Side chain replacements in a nanobody against an Mth938 domain

The target is the Mth938 domain-containing protein from Neognathae.

Target sequence: MSSPEIASLSWGQMKVKGCSTTYKDCKVWPGGSRTWDWRETGTNHSPGVQPADLEEVVKKGVKTLVIGRGMSEALQVPQSTVDYLKRNGIDVLVLQTEKAVAEYNALAARGVQVGGVFHSTC

Starting nanobody, numbered sequentially along the chain: QVQLVESGGGLVQPGGSLRLSCAASGFTDDDDAMTWVRQAPGKGPEWIAVIHGDRPFPRTDSTKGRFTISRDNAKNTLYLQMTSLKPEDTALYYCAKDDYFGSEIEYRGPGTQVTVSS

Predicted starting complex, target first:
């Protein structure tokens, strides 16, 4: 399965190509996407992204995982979360969300098994 | 409590300019995003732009390059500078404060009417 293209990004809105849903926060993986709902894991901007936020994408067997940490970079990504991905053999990119989407789409276009989690507000 | 009061609307000819102001008071957290929204008769709300900190994020393509969101922290005031106004810009314009996560409008003002006609 291929990683879907992220078709658009603006503050609080993301669209994935081939999907009718407009997301605020979004998880994507080869063959799918869904809402990233922080209530499922209890995530906040600080201390930030938890391994639990990433498990679903990791279980899809991605080689690279892109984390968009917000349009204003307010979402923290603690070292423990980065280490979790490294222990699973996953290359991680932590970027401001506009740059994160650009890198994700570039990787997806090259046929990389890339996944991502993206925060589209602060 | 938080209050938002818009001003600066009015009747203007096509091609004209206006600056809308939003006086804000009663904030308990300065970390939230502020936004301008417009609503024309018979249409849904249209989010024009968001500002978080001092960084603007445009959201509506038809107003990009014509409308600029800004803030004056000393006056606790949000602005919308509108230029090259068109009849289709006619709407009620209101400012809003999003929650900490930027996902929902917590507070909004009553709005200021902008009417663009020749």
């Amino acid at each position: 399965m291929s990683s879907p293209e992220i078709a658009s990004l603006s503050w609080g809105q993301m669209k994935v190509k081939g999907c009718s849903t407009t997301y605020k926060d979004c998880k994507v993986w080869p063959g799918g996407s869904r809402t990233w709902d922080w209530r499922e894991t209890g995530t906040n901007h600080s201390p930030g992204v938890q391994p639990a936020d990433l498990e679903e994408v990791v279980k899809k067997g991605v080689k690279t995982l892109v984390i968009g940490r917000g349009m204003s970079e307010a979402l923290q990504v603690p070292q423990s979360t980065v280490d979790y991905l490294k222990r699973n053999g996953i290359d991680v990119l932590v970027l401001q969300t506009e740059k994160a989407v650009a890198e994700y789409n570039a990787l997806a276009a090259r046929g990389v098994q890339v996944g991502g989690v993206f925060h589209s507000t602060c | 409590q938080v209050q938002l009061v818009e001003s600066g609307g009015g009747l203007v000819q096509p091609g004209g300019s206006l600056r809308l102001s939003c006086a804000a008071s009663g904030f308990t957290d300065d970390d939230d995003a502020m936004t301008w929204v417009r609503q024309a008769p018979g249409k849904g709300p249209e989010w024009i732009a968001v500002i978080h900190g001092d960084r603007p994020f445009p959201r509506t393509d038809s107003t990009k390059g014509r409308f600029t969101i800004s803030r004056d922290n000393a006056k606790n005031t949000l602005y919308l500078q509108m230029t090259s106004l068109k009849p289709e810009d006619t709407a009620l314009y209101y400012c809003a404060k999003d929650d900490y996560f930027g996902s929902e409008i917590e507070y909004r003002g009553p709005g200021t009417q902008v009417t663009v006609s020749s």

Every structure and binding effect described here is a computational prediction, not a measurement.

1. The first variant is R55->K in the binder's CDR2 loop. The arginine forms a salt bridge with target E98 and a hydrogen bond to the backbone of target M71. Carrying R55->K, the binder is predicted to attach with about equal firmness. The lysine finds no lasting partner, while target H45 trades its contact with binder F101 for a hydrogen bond with binder Y100. The arginine's links may therefore be dispensable. The starting sequence remains the working design.

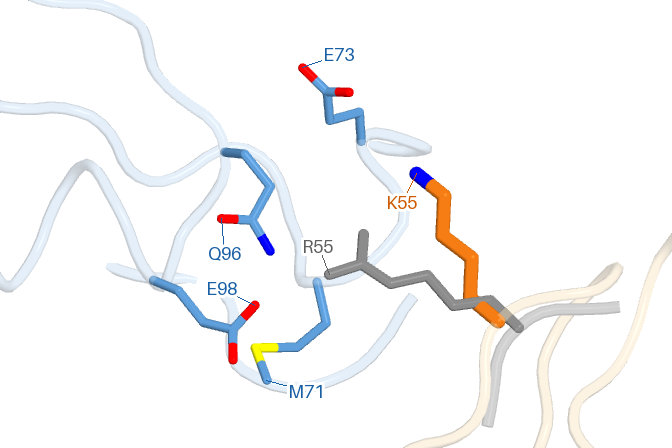
R55->K, with the old side chain in gray, the new one in orange, and target M71, E73, Q96 and E98 in blue. In every panel, a dashed line is a polar contact in that particular model; the discussion ignores those that don't recur across predictions.

2. F57->Y adds a hydroxyl to a CDR2 ring that rests against target W11 and M71. In the model, this renders the binder less potent at binding the target. The variant cannot be placed reliably, so its contacts are unknown. A polar group may be costly to bury between two hydrophobic side chains.

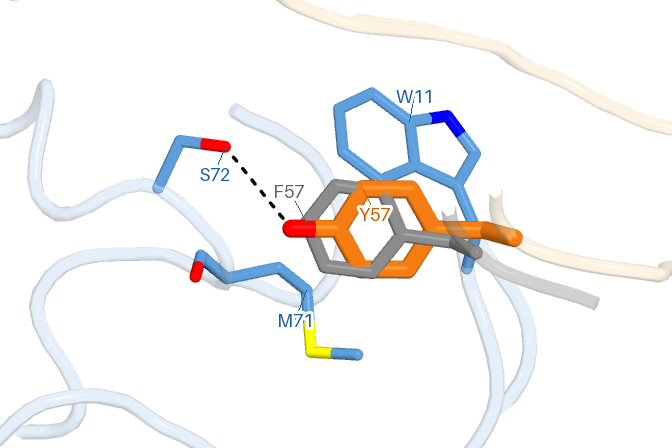
F57->Y beside target W11, M71 and S72.

3. R59->I replaces a CDR2 arginine that lies along target W11 and Q13 and hydrogen-bonds to the W11 backbone. If it is introduced, the predicted verdict for binding is impairment. No dependable binding geometry emerges. Isoleucine is shorter and its side chain cannot donate a hydrogen bond, which could account for the loss.

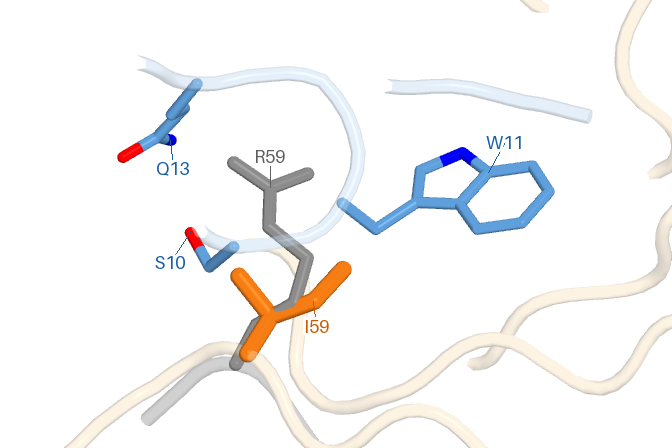
R59->I with target S10, W11 and Q13.

4. R59->L puts leucine in place of the same arginine, the partner of target W11 and Q13. Carrying it, the binder is expected to attach less firmly. Its position on the target is again uncertain. Leucine branches farther from the backbone than isoleucine, so their shared problem is more likely the missing arginine than one awkward shape.

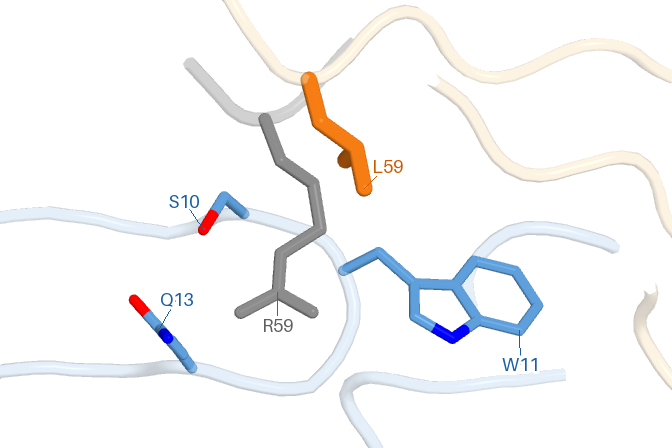
R59->L with target S10, W11 and Q13.

5. H52->T changes a CDR2 histidine that touches target W11 and C122 and hydrogen-bonds to target S72. The replacement renders the binder less potent in the prediction, with no trustworthy picture of the complex. Threonine can also form hydrogen bonds, but it probably lacks the reach and flat surface that let histidine serve these neighbors together.

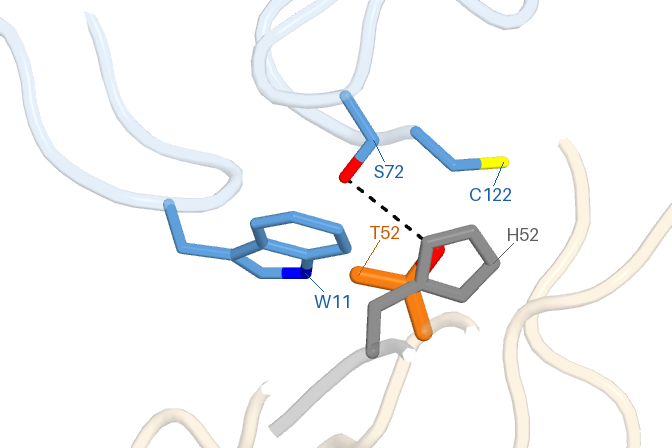
H52->T among target W11, S72 and C122.

6. R59->F sets an aromatic ring where the binder's arginine meets target W11 and Q13. With this replacement, the computed verdict is impaired binding. The new contacts are unresolved. A ring offers plenty of packing surface, but like isoleucine and leucine it cannot supply the hydrogen bond to the target backbone, which may be what matters.

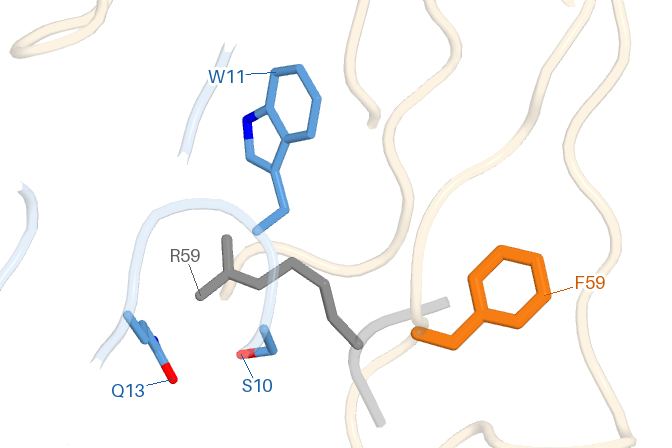
R59->F with target S10, W11 and Q13.

7. V50->L enlarges a CDR2 valine that sits against target W11. Carrying the leucine, the binder is predicted to hold the target less firmly. The model settles on no clear arrangement. Both residues are hydrophobic, so the likely issue is fit: the space beside the tryptophan may suit only a compact side chain.

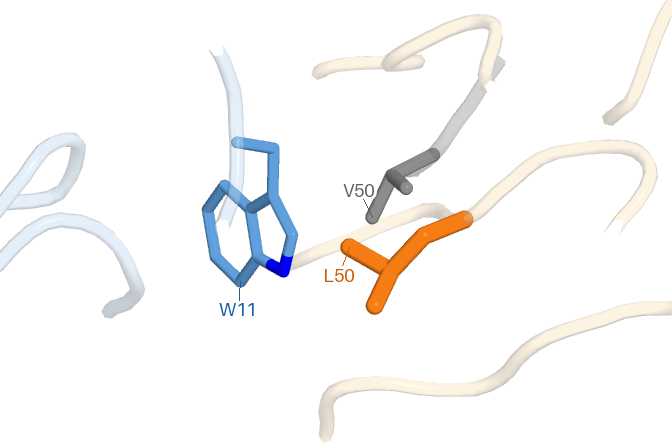
V50->L next to target W11.

8. G102->H gives a side chain to a CDR3 glycine that only grazes target W11 and T121. As modelled, it renders the binder neither more nor less potent. The histidine makes no consistent contact, and neighboring binder F101 loses its packing against target W38 and its backbone hydrogen bond to T121. The contacts do not explain why those losses cost so little. The working design keeps glycine.

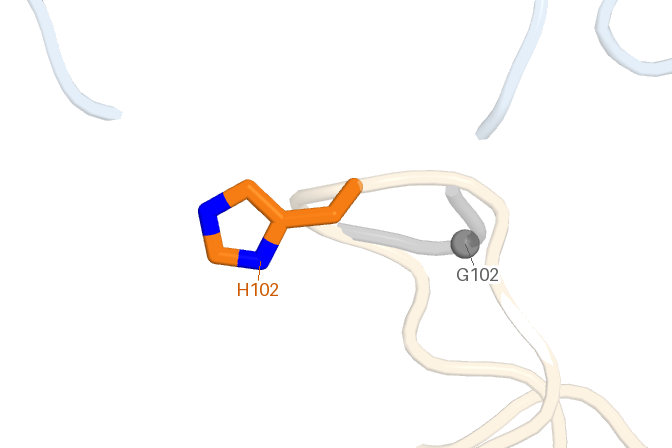
G102->H, with the old binder laid onto the new pose and no target residue near enough to draw.

9. Y100->L replaces a CDR3 tyrosine that leans on target H45. If it is introduced, the predicted verdict is essentially no change. Leucine touches target C122 instead, while binder F101 gives up its contact with H45 and its backbone hydrogen bond to target T121. The new packing may offset the losses, and the replacement is not carried forward.

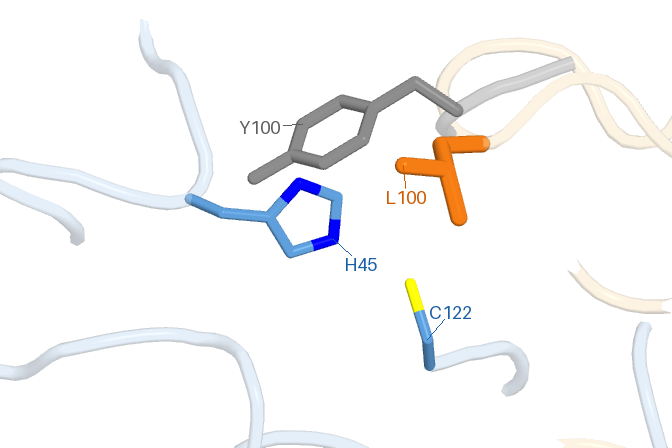
Y100->L with target H45 and C122.

10. F101->D swaps a CDR3 ring for a small acidic side chain. The phenylalanine nestles against target W38 and H45, and its backbone hydrogen-bonds to target T121. Carrying F101->D, the binder is predicted to attach more firmly. Aspartate gives up the ring's packing, keeps the backbone bond and forms a salt bridge with target K24. Pairing with that lysine appears to be worth more than covering the aromatic residues. F101->D enters the working design.

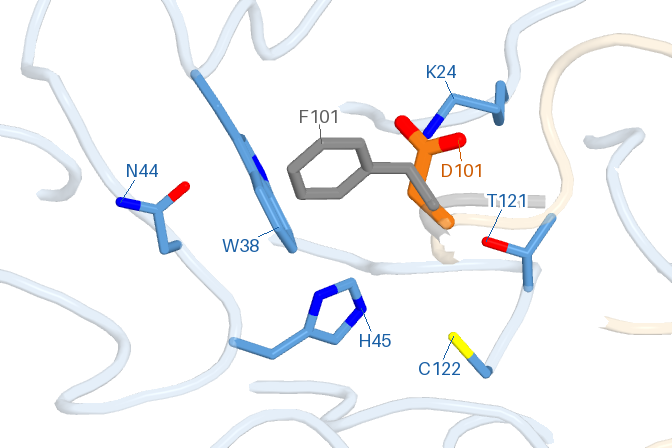
F101->D amid target K24, W38, N44, H45, T121 and C122.

11. V50->E puts an acid in place of the binder valine that contacts target W11. This renders the binder far less potent in the model than the working design. No credible complex is obtained. Glutamate, like leucine, is larger than valine, and it also brings a charge that would probably have to shed water beside the tryptophan ring.

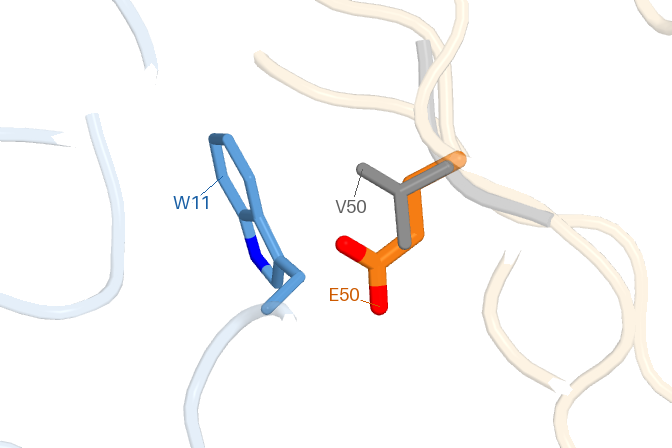
V50->E near target W11, with the variant laid onto the earlier design's pose.

12. D101->W replaces the binder aspartate, which pairs with target K24 and bonds through its backbone to target T121. If tryptophan is introduced, the expected verdict is impairment. Where the variant sits is unclear. The salt bridge is necessarily lost, and the result agrees with the idea that this spot prefers a negative charge to an aromatic ring.

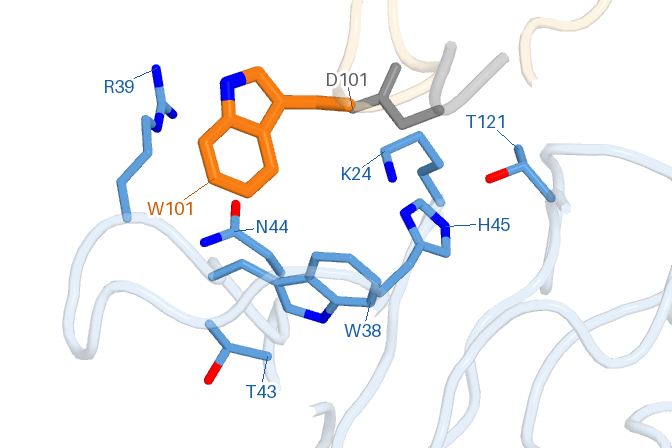
D101->W with target K24, W38, R39, T43, N44, H45 and T121.

13. G102->P places proline at the CDR3 glycine that lightly brushes target W11 and T121. Carrying it, the binder is predicted to attach far less firmly, and its contacts cannot be assigned. Histidine is tolerated here in the starting sequence, so bulk alone is an unlikely cause. Proline restricts the backbone and removes its amide hydrogen, either of which could upset the loop beside binder D101.

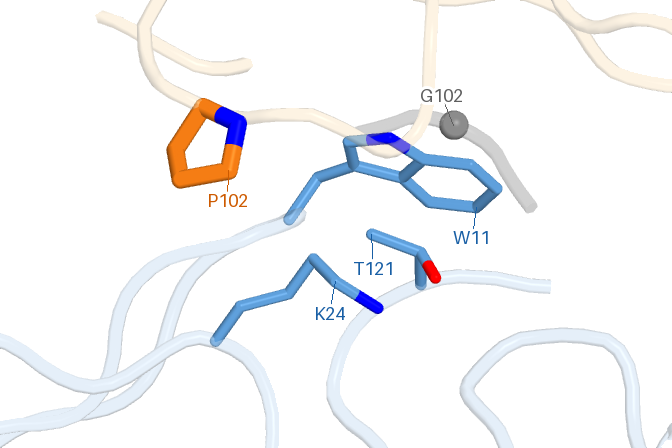
G102->P near target W11, K24 and T121, with the variant laid onto the earlier design's pose.

14. S103->T adds a methyl group to a CDR3 serine lying against target K24. By the calculation, it leaves the binder about as potent as before. Threonine touches the same lysine, which suggests that the methyl has room but nothing useful to do. Serine stays in the working design.

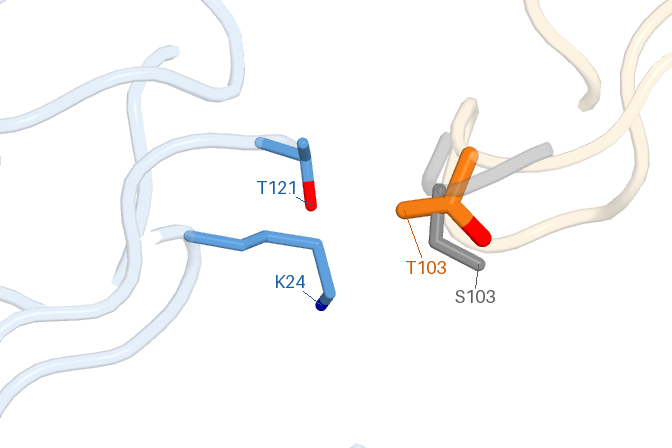
S103->T beside target K24 and T121.

15. D101->P changes the binder residue that holds target K24 by its charge and target T121 by its backbone. If it is introduced, the predicted verdict is severe impairment. The model offers no reliable placement. Proline removes the charge, as tryptophan does, but it may also disrupt the backbone bond that both phenylalanine and aspartate make.

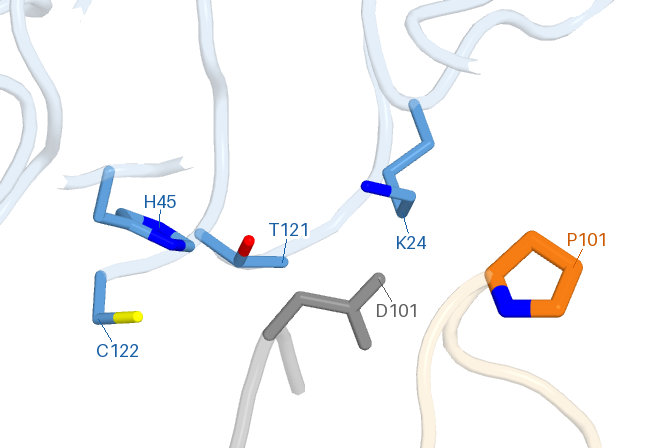
D101->P near target K24, H45, T121 and C122, with the variant laid onto the earlier design's pose.

16. G53->Q adds a polar side chain at a CDR2 glycine with no persistent target contact. Carrying G53->Q, the binder is predicted to attach far more firmly. Glutamine only just reaches target S72, and binder D101 now lies near target D25, a like charge. These contacts do not explain so large a gain, though replacing a flexible glycine might steady the loop. G53->Q joins F101->D in the working design.

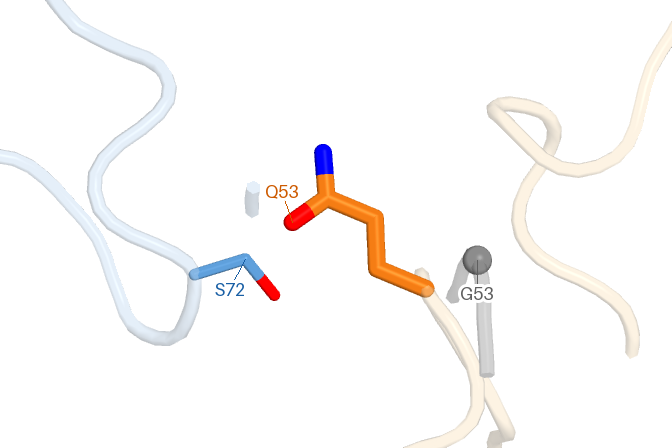
G53->Q next to target S72.

17. D98->L replaces a CDR3 aspartate that has no regular partner on the target. It renders the binder far more potent in the prediction. Leucine makes only glancing contact with target W11, but binder D101 gains a hydrogen bond to target H119 and a backbone-to-backbone bond with target C122. Exchanging a charge for a hydrophobic group near the tryptophan may help CDR3 seat more closely. The working design takes on D98->L.

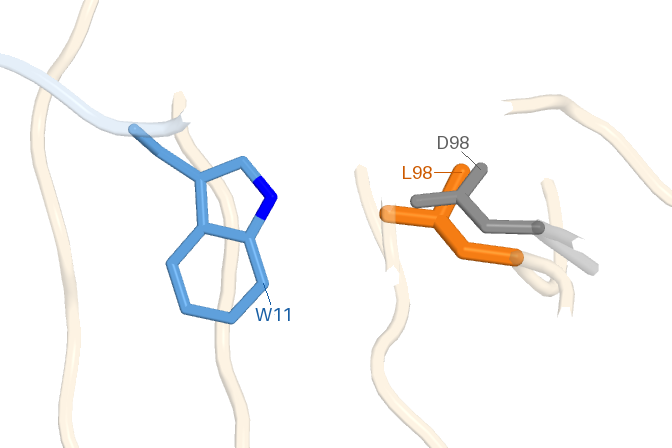
D98->L next to target W11.

18. R59->D reverses the charge of the binder arginine that contacts target Q13 and W11, including the W11 backbone. If it is introduced, the computed verdict is impairment. Aspartate keeps no stable contact with the target. As with the three hydrophobic replacements here, the likely cause is the loss of a long hydrogen bond donor, and arginine is retained.

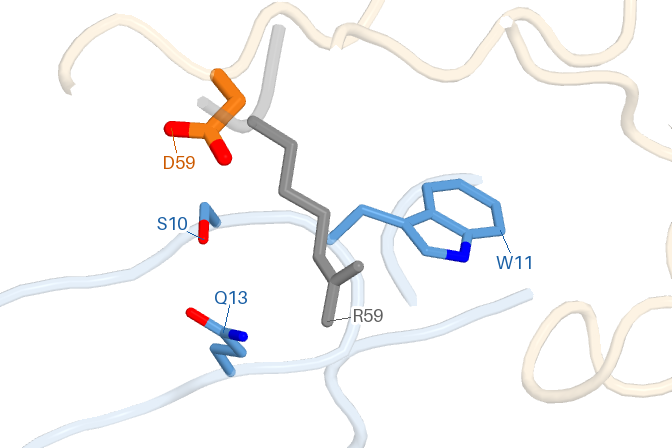
R59->D with target S10, W11 and Q13.

19. Y100->S exchanges the CDR3 ring that rests on target H45 for a small polar side chain. Carrying it, the binder is expected to attach with much the same firmness. Serine leaves H45 and merely skims target C122. Together with the leucine variant, this suggests that the ring contributes little. The working design is unchanged.

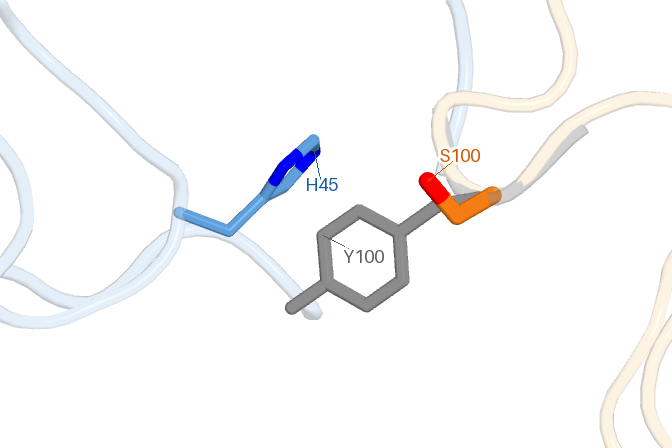
Y100->S beside target H45.

The best design overall carries G53->Q + D98->L + F101->D. It is predicted to bind far better than the starting nanobody, and its interface is modelled with confidence.

Final sequence: QVQLVESGGGLVQPGGSLRLSCAASGFTDDDDAMTWVRQAPGKGPEWIAVIHQDRPFPRTDSTKGRFTISRDNAKNTLYLQMTSLKPEDTALYYCAKLDYDGSEIEYRGPGTQVTVSS

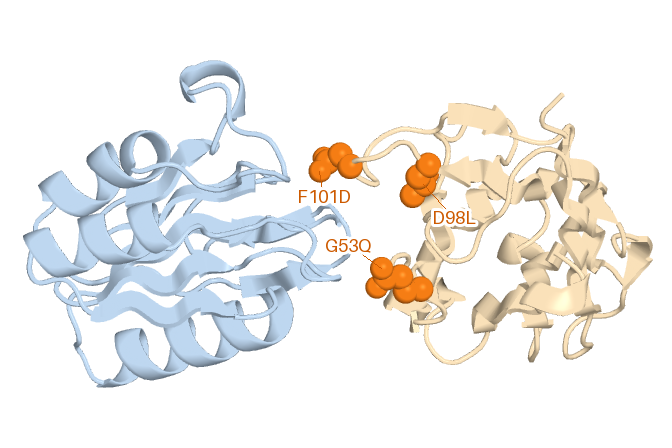
The whole final complex, with the target in pale blue, the binder in pale orange and the side chains that differ from the start as orange spheres.

Against this target, the predictions favor a binder that closely surrounds target W11. In CDR2, that means a compact hydrophobic V50, an H52 that combines packing with a hydrogen bond to target S72, an F57 ring that also covers target M71, and a long R59 that reaches the W11 backbone. Every replacement tried at these four positions weakens predicted binding, even the conservative ones.

In CDR3, the predictions favor aspartate at 101. In the final model it pairs with target K24 and hydrogen-bonds, through side chain or backbone, to target H45, H119, T121 and C122, despite the nearby negative charge of target D25. Next to it, the backbone of binder G102 bonds to target W11. Glutamine at binder position 53 and leucine at 98 bring the largest predicted gains while scarcely touching the target, perhaps by shaping the loops that do.

Binder positions 55, 100 and 103 tolerate the replacements tried, with no clear benefit. What the predictions disfavor most is an acidic side chain at binder position 50, beside the target's tryptophan, and proline at binder position 101 or 102, where the backbone itself is part of the interface.